Minibinder designs against a DUF4145 domain-containing protein

The starting design was a 71-residue minibinder that rested two helices against a helical face of its target, a DUF4145 domain-containing protein from the Telluria group. All structures here were modeled, so every effect on binding is a prediction rather than a measurement.

Target sequence: MGGMRPDLLPDQQWKLMLGSFIHEFSRLEAHVFILCARSIGTDDTRKLTFGKRLDRIKASLKQQSPANSEGMLGLLREARGLAEFRNGLLHNTAFHGMGGSAPQMEEMEARLQQLELLLDALALA

Starting binder sequence: MAFSSSKRPEILELKIKVVRRYAARRRPPSSSGSGRVSRRTRRIRRLLGAIMKFLRHRLADLEEARAAEAD

This is the structural model for those sequences.
């Protein structure tokens, strides 16, 4: 209805959703960078992959306030799941990914929703 | 706009209410088992739970800080 573009071909709709996901994921990377840099500084954070940044934030939270960090640890788990999804998308850049099937589009919509909720929560950190 | 609104307990309380209402819409019927819930639904419910814990902790931190300033 409101979020649907019925005038787009399936391939065009998929590309729009993929672009939205990549753009929003870059915002998640920025939040994770800042959180990691608060712990180990910007220079050391630049040397790490996204996944290693998540590991460093998790380790810091468990050391400082394990009982009071349960919520943030859950958010970091969701961030890792989104990164794994992105990596799977990169693996599927081959011929089969030209047009999104209905199941692929449904999964992308769910992942975009997950990402938006996560970003909204991290903006309050 | 100033970030002072993000440090107000009433804003966090409002966010908690919104998230709780959103989570209620995804709660399975009282007779359903967890094995009948889709992977996507389980993922979203897990995330909403983590968000709730995060927001409650942030609210507690703000209230503790205000109490410390009053002393």
């Amino acid at each position: 209805m409101g979020g649907m573009r019925p005038d787009l071909l399936p391939d065009q709709q998929w590309k729009l959703m993929l672009g939205s996901f990549i753009h929003e994921f870059s915002r998640l990377e920025a939040h994770v960078f800042i959180l990691c840099a608060r712990s180990i500084g910007t220079d050391d954070t630049r040397k790490l992959t996204f996944g290693k940044r998540l590991d460093r934030i998790k380790a810091s939270l468990k050391q400082q306030s394990p009982a009071n960090s349960e919520g943030m640890l859950g958010l970091l788990r969701e961030a890792r799941g989104l990164a794994e999804f992105r990596n799977g998308l990169l693996h599927n850049t081959a011929f089969h990914g030209m047009g999104g099937s209905a199941p692929q589009m449904e999964e992308m919509e769910a992942r975009l929703q997950q990402l938006e909720l996560l970003l909204d929560a991290l903006a309050l950190a | 706009m100033a970030f002072s609104s993000s440090k107000r307990p009433e804003i966090l309380e409002l966010k908690i209410k919104v998230v709780r209402r959103y989570a209620a819409r995804r709660r399975p019927p009282s007779s359903s088992g967890s094995g009948r819930v889709s992977r996507r639904t389980r993922r979203i419910r897990r995330l909403l739970g983590a968000i709730m814990k995060f927001l409650r902790h942030r609210l507690a931190d703000l209230e503790e800080a205000r109490a410390a300033e009053a002393d």

The binder's second helix made most of the contacts. Its L47, I51 and F54 lay along a largely nonpolar stretch that included target L75, L117, A121 and L124, while its R40, R43, R46 and K53 formed salt bridges with target glutamates. From the first helix, K15 reached target D120 and L124, and Y22 hydrogen-bonded to target Q113.

Each design was built on, and compared with, the best one so far, called the reference. Mutated positions are always the binder's.

1. The mutation was L to H at position 47, in the second helix, where leucine lay against target E78, Q114 and L117. Predicted binding was far weaker, and the reference stood. No reliable pose emerged, but a rigid, polar ring was probably a poor substitute for leucine beside the target's L117.

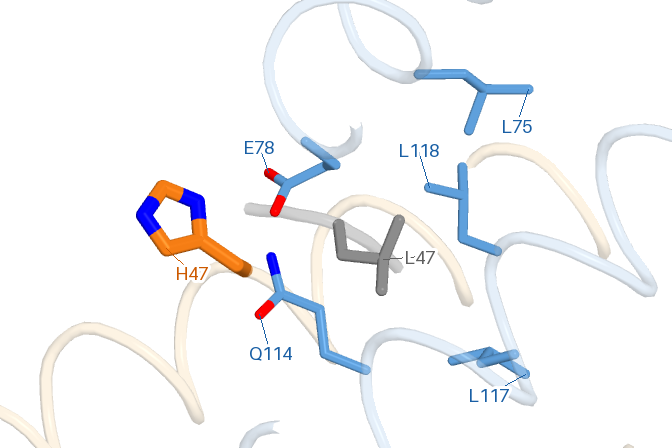
L to H at position 47 near target E78, Q114 and L117, with the old side chain gray, the new one orange and target residues blue. In every panel, a dashed line is a polar contact in that particular model; the discussion ignores those that don't recur across predictions.

2. This design changed A to H at position 50, a second-helix residue facing target G74. Predicted binding was essentially unchanged, so alanine stayed. Histidine kept the G74 contact and reached target E78. Glycine's lack of a side chain presumably left room for the ring, although filling that room brought no benefit.

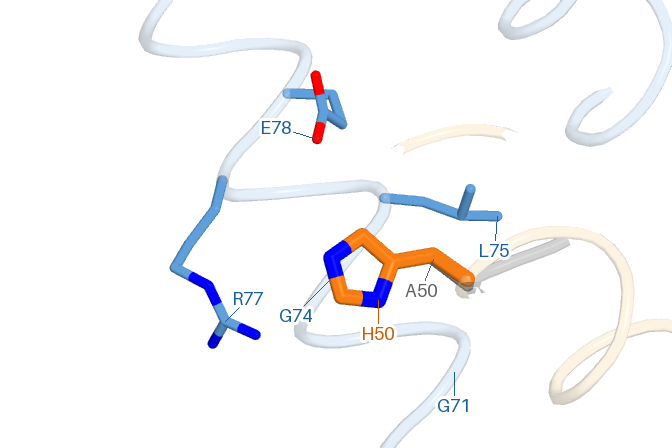
A to H at position 50, with target G74 and E78.

3. In the first helix, L to R at position 14 replaced a residue with no consistent target contact. The mutation was predicted to boost binding, and this design became the reference. Arginine made no lasting contact either, but the helix's other contacts changed. Binder Y22 left target Q113 for D120 and L124, binder R26 met target L117, and binder K15 lost its partners. The gain may have come indirectly from this rearrangement.

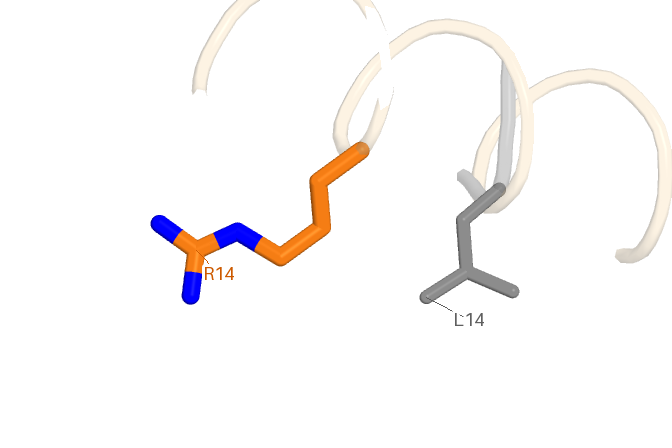
L to R at position 14, with the old binder overlaid on the new pose and no target residue close enough to draw.

4. Two mutations came together, R to E at position 26 and K to Y at position 53. In the first helix, R26 had touched target L117 and paired with D120; in the second, K53 had paired with target E70. The combination was predicted to diminish binding sharply and was dropped. The complex could not be modeled with confidence. Removing salt bridges and placing an acid near target D120 were plausible causes, but neither mutation could be singled out.

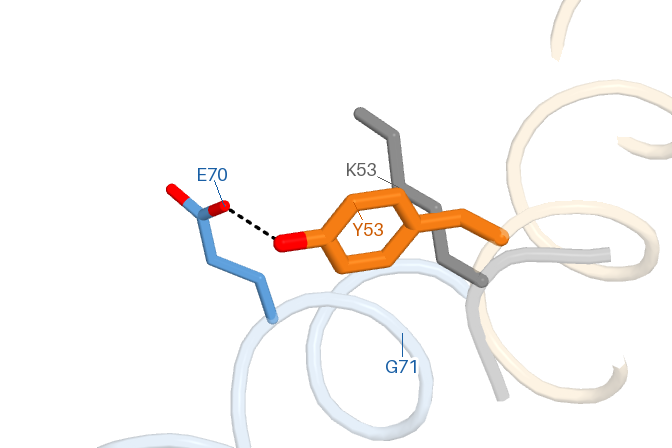
K to Y at position 53, with target E70 and G71.

5. Next came R to A at position 40, early in the second helix, where arginine touched target A110 and formed salt bridges with E106 and E107. There was no appreciable change in predicted binding, and the reference kept arginine. Alanine only grazed target A110. The lost ion pairs apparently contributed little, perhaps because water competes well for charges at an interface's edge.

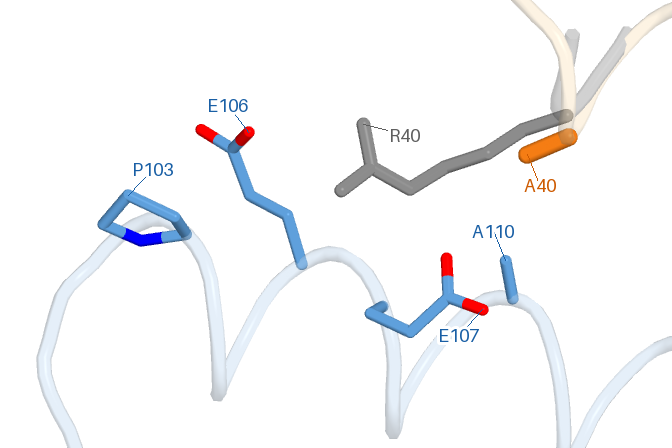
R to A at position 40, with target E106, E107 and A110.

6. L to F at position 47 enlarged the side chain lying against target E78, Q114 and L117. Predicted binding was much weaker, so leucine remained. Phenylalanine kept those neighbors and added target L118, while binder Y22 and R26 lost packing contacts. Since histidine had also fared badly, the site seemed to need leucine's shape, and a nonpolar ring was not enough.

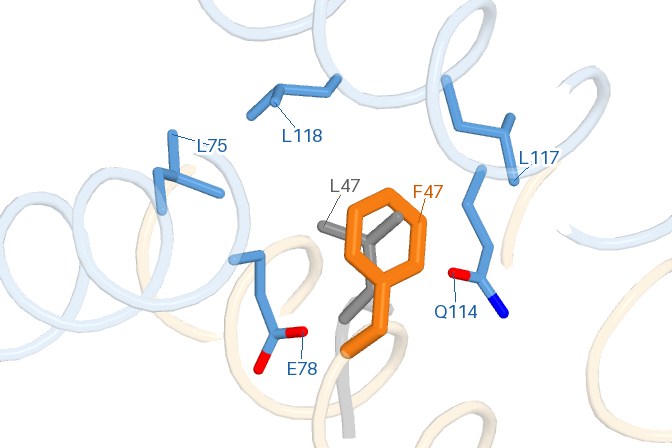
L to F at position 47, with target E78, Q114, L117 and L118.

7. This design combined R to M at position 46 with H to W at position 57, both in the second helix. R46 had paired with target E78 while sitting near the like-charged R77, and H57 had touched target N68 and hydrogen-bonded to its backbone. Together they were predicted to diminish binding greatly, and neither was kept. No dependable pose was found. The missing salt bridge or the bulk of tryptophan could each have been responsible.

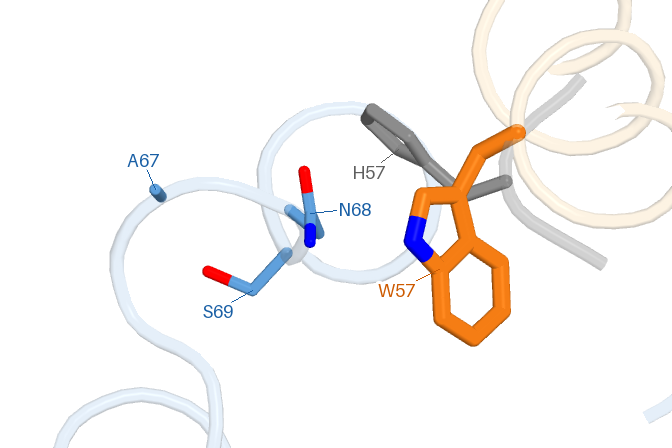
H to W at position 57, with target A67, N68 and S69.

8. The mutation L to I at position 12 altered a first-helix residue that had no regular contact with the target. Predicted binding held level, and the reference was retained. Isoleucine also stayed clear of the target, as might be expected for so conservative a swap.

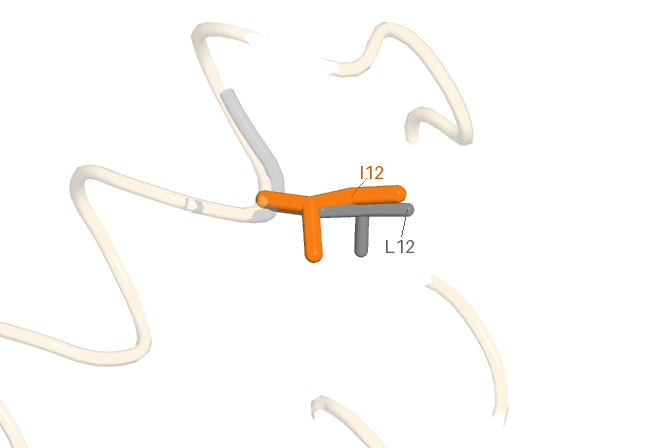
L to I at position 12, with no target residue close enough to draw.

9. A to H at position 50, opposite target G74, was tried on the current reference. It again left predicted binding about the same and was not adopted. Histidine touched target G74 and E78 as before. Binder R40 traded its salt bridges for a hydrogen bond to target Q113, another sign that those bridges were dispensable.

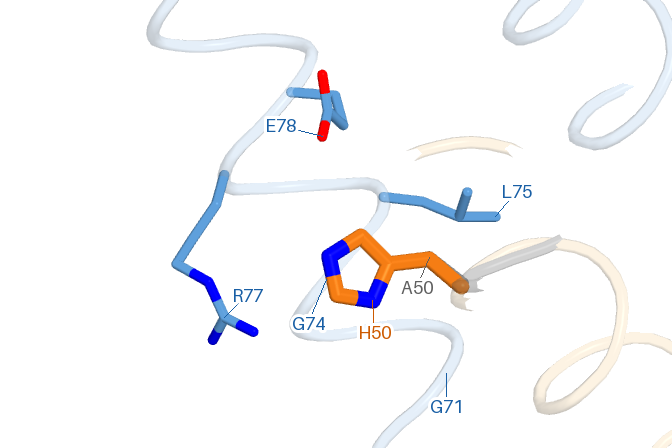
A to H at position 50, beside target G74, R77 and E78.

10. Here A to H at position 50, facing target G74, was joined by H to A at position 57, which removed the hydrogen bond to the backbone of target N68. Predicted binding was neither stronger nor weaker, and the reference stood. H50 reached target E78, A57 merely brushed target N68, and binder Y22 and R26 lost packing contacts. Because H50 alone had been neutral, the hydrogen bond was probably not essential.

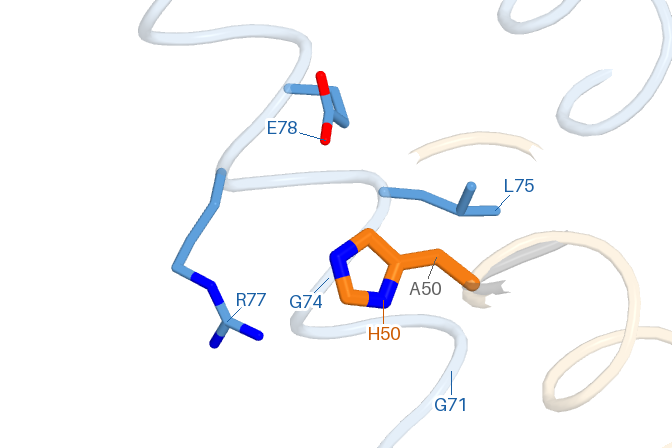
A to H at position 50, shown with target G71, G74 and E78.

11. L to V at position 47 shortened the side chain that met target E78, Q114 and L117. This was predicted to diminish binding severely, and it was discarded. Valine touched the same residues, so the contacts alone did not explain the result. It may have filled the space less well, and its branching next to the backbone suits a helix poorly. Like the ring substitutions, it pointed to a close fit for leucine.

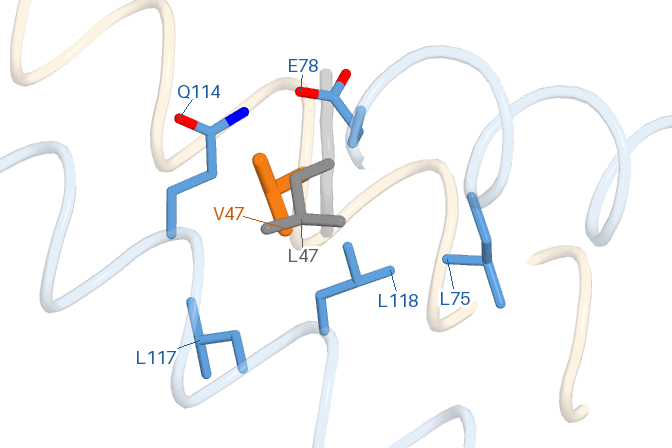
L to V at position 47, with target E78, Q114 and L117.

12. In the loop between the helices, S to A at position 32 changed a residue with no stable target contact. The predicted effect on binding was negligible, so serine stayed. Alanine gained no partner, and the serine hydroxyl seemed to matter little.

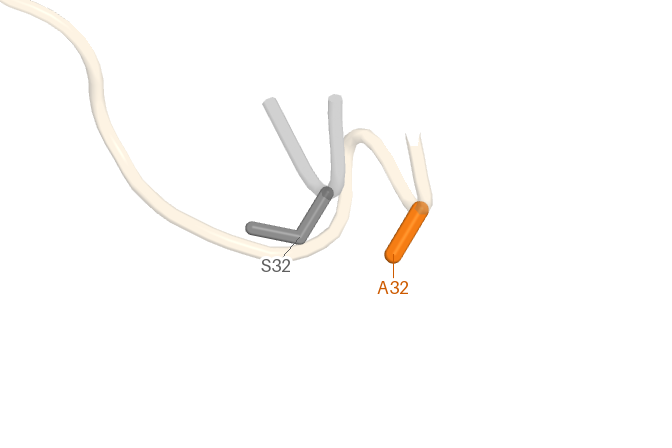
S to A at position 32, with no target residue within drawing range.

13. Y to M at position 22 replaced the first-helix ring that rested against target D120 and L124. Predicted binding remained comparable, and the reference was unchanged. Methionine touched target L117 instead. Binder R26 lost target L117 and D120, while binder K15 regained target L124, suggesting that this helix had several similarly favorable arrangements.

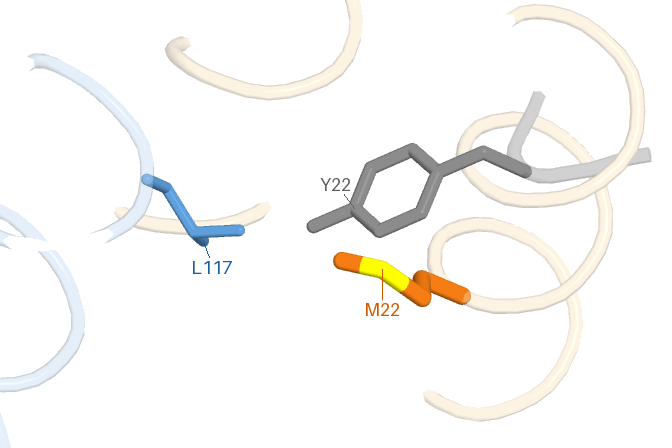
Y to M at position 22, with target L117 and the old binder overlaid on the new pose.

14. This design paired K to L at position 15 with I to V at position 51. In the reference, first-helix K15 had no persistent contact, and second-helix I51 lay against target L117 and A121. Predicted binding came out far weaker, and both mutations were dropped. L15 met target D120 and A121, whereas V51 only skimmed target L75, L117 and A121. Looser central packing or a nonpolar group beside an acid could have been the cause; this design did not separate them.

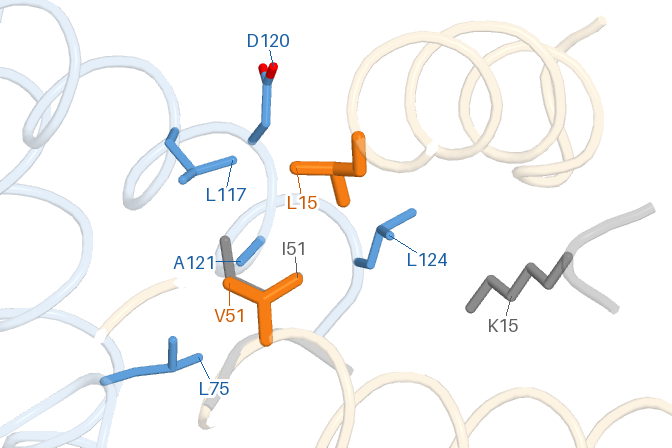
I to V at position 51 and K to L at position 15, with target L117, D120 and A121.

15. The mutations were K to E at position 7, in a loop with no sustained target contact, and Y to K at position 22, where tyrosine touched target D120 and L124. Predicted binding was stronger, making this the new reference. E7 remained unpartnered, while K22 formed salt bridges with target E116 and D120. Binder R26 switched from target D120 to E116, binder V19 met target D120, and binder K15 touched target L124. A positive charge plausibly suited this acidic patch better than tyrosine or methionine, although neither mutation was tested alone.

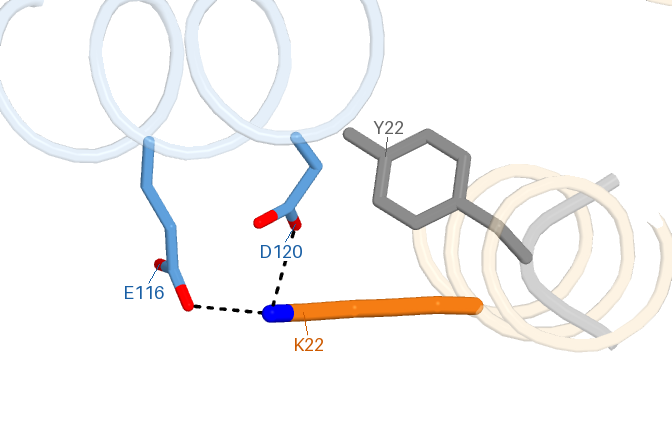
Y to K at position 22, with target E116 and D120 and the old binder overlaid on the new pose.

16. L to I at position 12 was combined with I to M at position 44. First-helix L12 now grazed target L124, and second-helix I44 lightly touched target Q113 and L117. Predicted binding showed no real change, so neither was carried forward. I12 stayed marginal, while M44 settled against target Q113, Q114 and L117. Any benefit may have been offset as binder V19 lost its contacts and binder K22 lost its bridge to target E116.

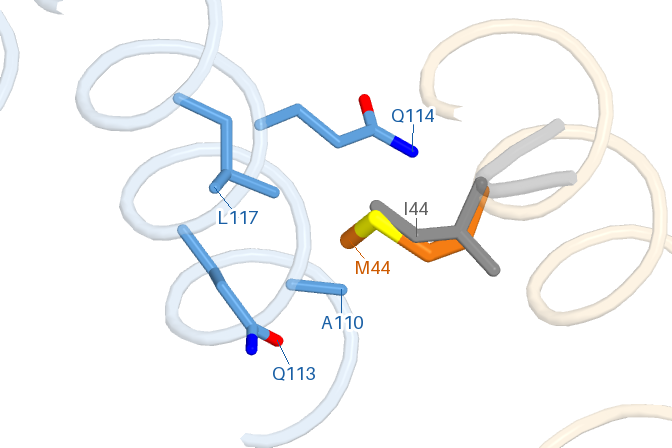
I to M at position 44, with target Q113, Q114 and L117.

17. K to L at position 15 was now made alone, with the lysine resting against target L124. It was predicted to diminish binding markedly, and lysine was kept. Leucine still touched target L124. Binder V19 lost its contacts and binder K22 its bridge to target E116, but design 16 had tolerated those losses, so they were an incomplete explanation. Lysine's charge may have helped near the acidic patch even without a salt bridge. The result also meant that design 14 could not be attributed simply to valine.

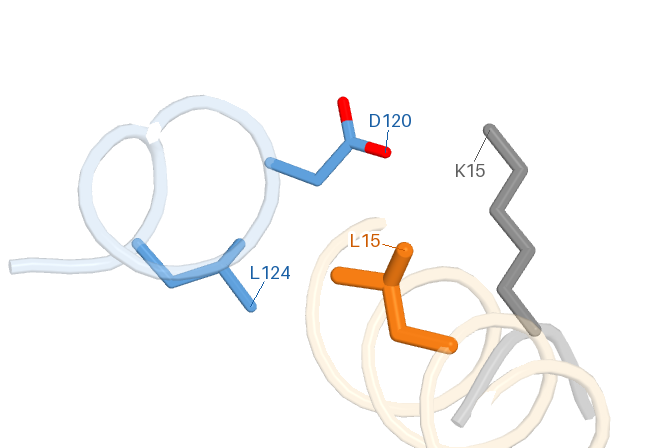
K to L at position 15, with target D120 and L124 and the old binder overlaid on the new pose.

18. The second helix received L to S at position 47 and F to Y at position 54. L47 had met target E78, Q114 and L117, and F54 had nestled among target G71, M72, L75, A121, L124 and A125. Much weaker binding was predicted, and the reference stood. The binder shifted, with S47 hydrogen-bonding to target E78 and Y54 losing target M72, L124 and A125. Hydroxyl groups probably suited these largely nonpolar sites poorly, though their separate effects were unknown.

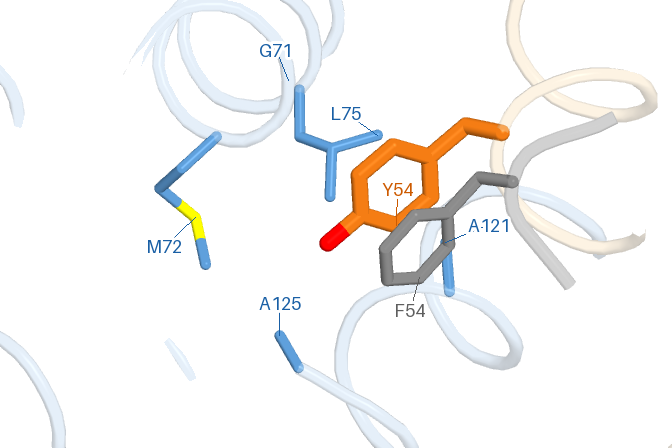
F to Y at position 54, with target G71, L75 and A121 and the old binder overlaid on the new pose.

19. I to K at position 11, in the first helix, accompanied P to E at position 29, in the connecting loop. Neither original residue had a steady target partner. Predicted binding was substantially weaker, and the pair was not kept. K11 gained no contact, and E29 just reached target E106. Binder V19 lost its contacts, and binder R26 lost its bridge to target E116. Repulsion between the glutamates or a looser loop might have contributed, but the contacts gave no clear answer.

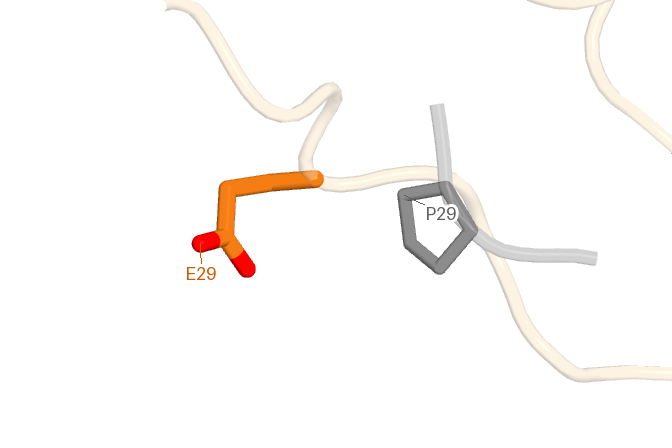
P to E at position 29, with the old binder overlaid on the new pose and no target residue close enough to draw.

Design 15 was the best overall, carrying K to E at position 7, L to R at position 14 and Y to K at position 22. Its interface was modeled with confidence, and its predicted binding was far stronger than that of the starting design.

Final binder sequence: MAFSSSERPEILERKIKVVRRKAARRRPPSSSGSGRVSRRTRRIRRLLGAIMKFLRHRLADLEEARAAEAD

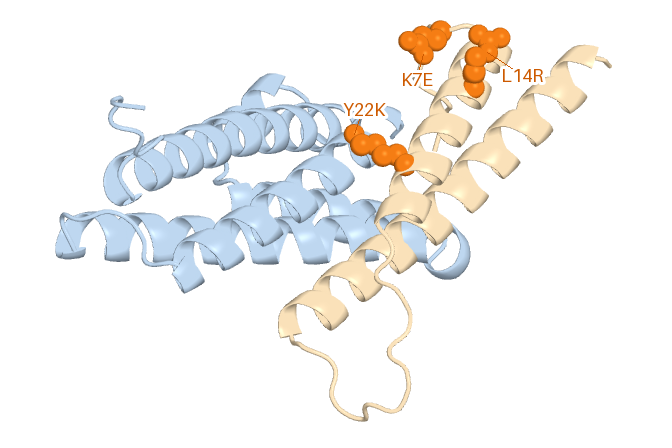
The whole final complex, with the target pale blue, the binder pale orange and side chains that differ from the start as orange spheres.

The predictions favored a closely fitted nonpolar center on the binder's second helix. Position 47 needed leucine against target E78, Q114 and L117, with histidine, phenylalanine and valine each predicted to bind far more weakly. Binder I51 and F54 covered the neighboring surface around target L75, L117, A121 and L124. Both looked worth keeping, although they were mutated only alongside other positions.

Around that center, the predictions favored positive side chains. On the binder's first helix, that meant K22 and R26 facing target E116 and D120, K15 beside target L124, and R14, which seemed to act indirectly. Binder R46 and K53 paired with target E78 and E70, with less certain individual value. Binder positions 12, 32, 40, 44 and 50 tolerated the substitutions tried without gaining from them, and position 57 tolerated alanine.

The changes to avoid, by these predictions, were reshaping binder L47, replacing binder K15 with leucine and, more tentatively, adding polar groups to the center or acids opposite the target's acidic patches. Extra contacts alone were a poor guide to stronger predicted binding.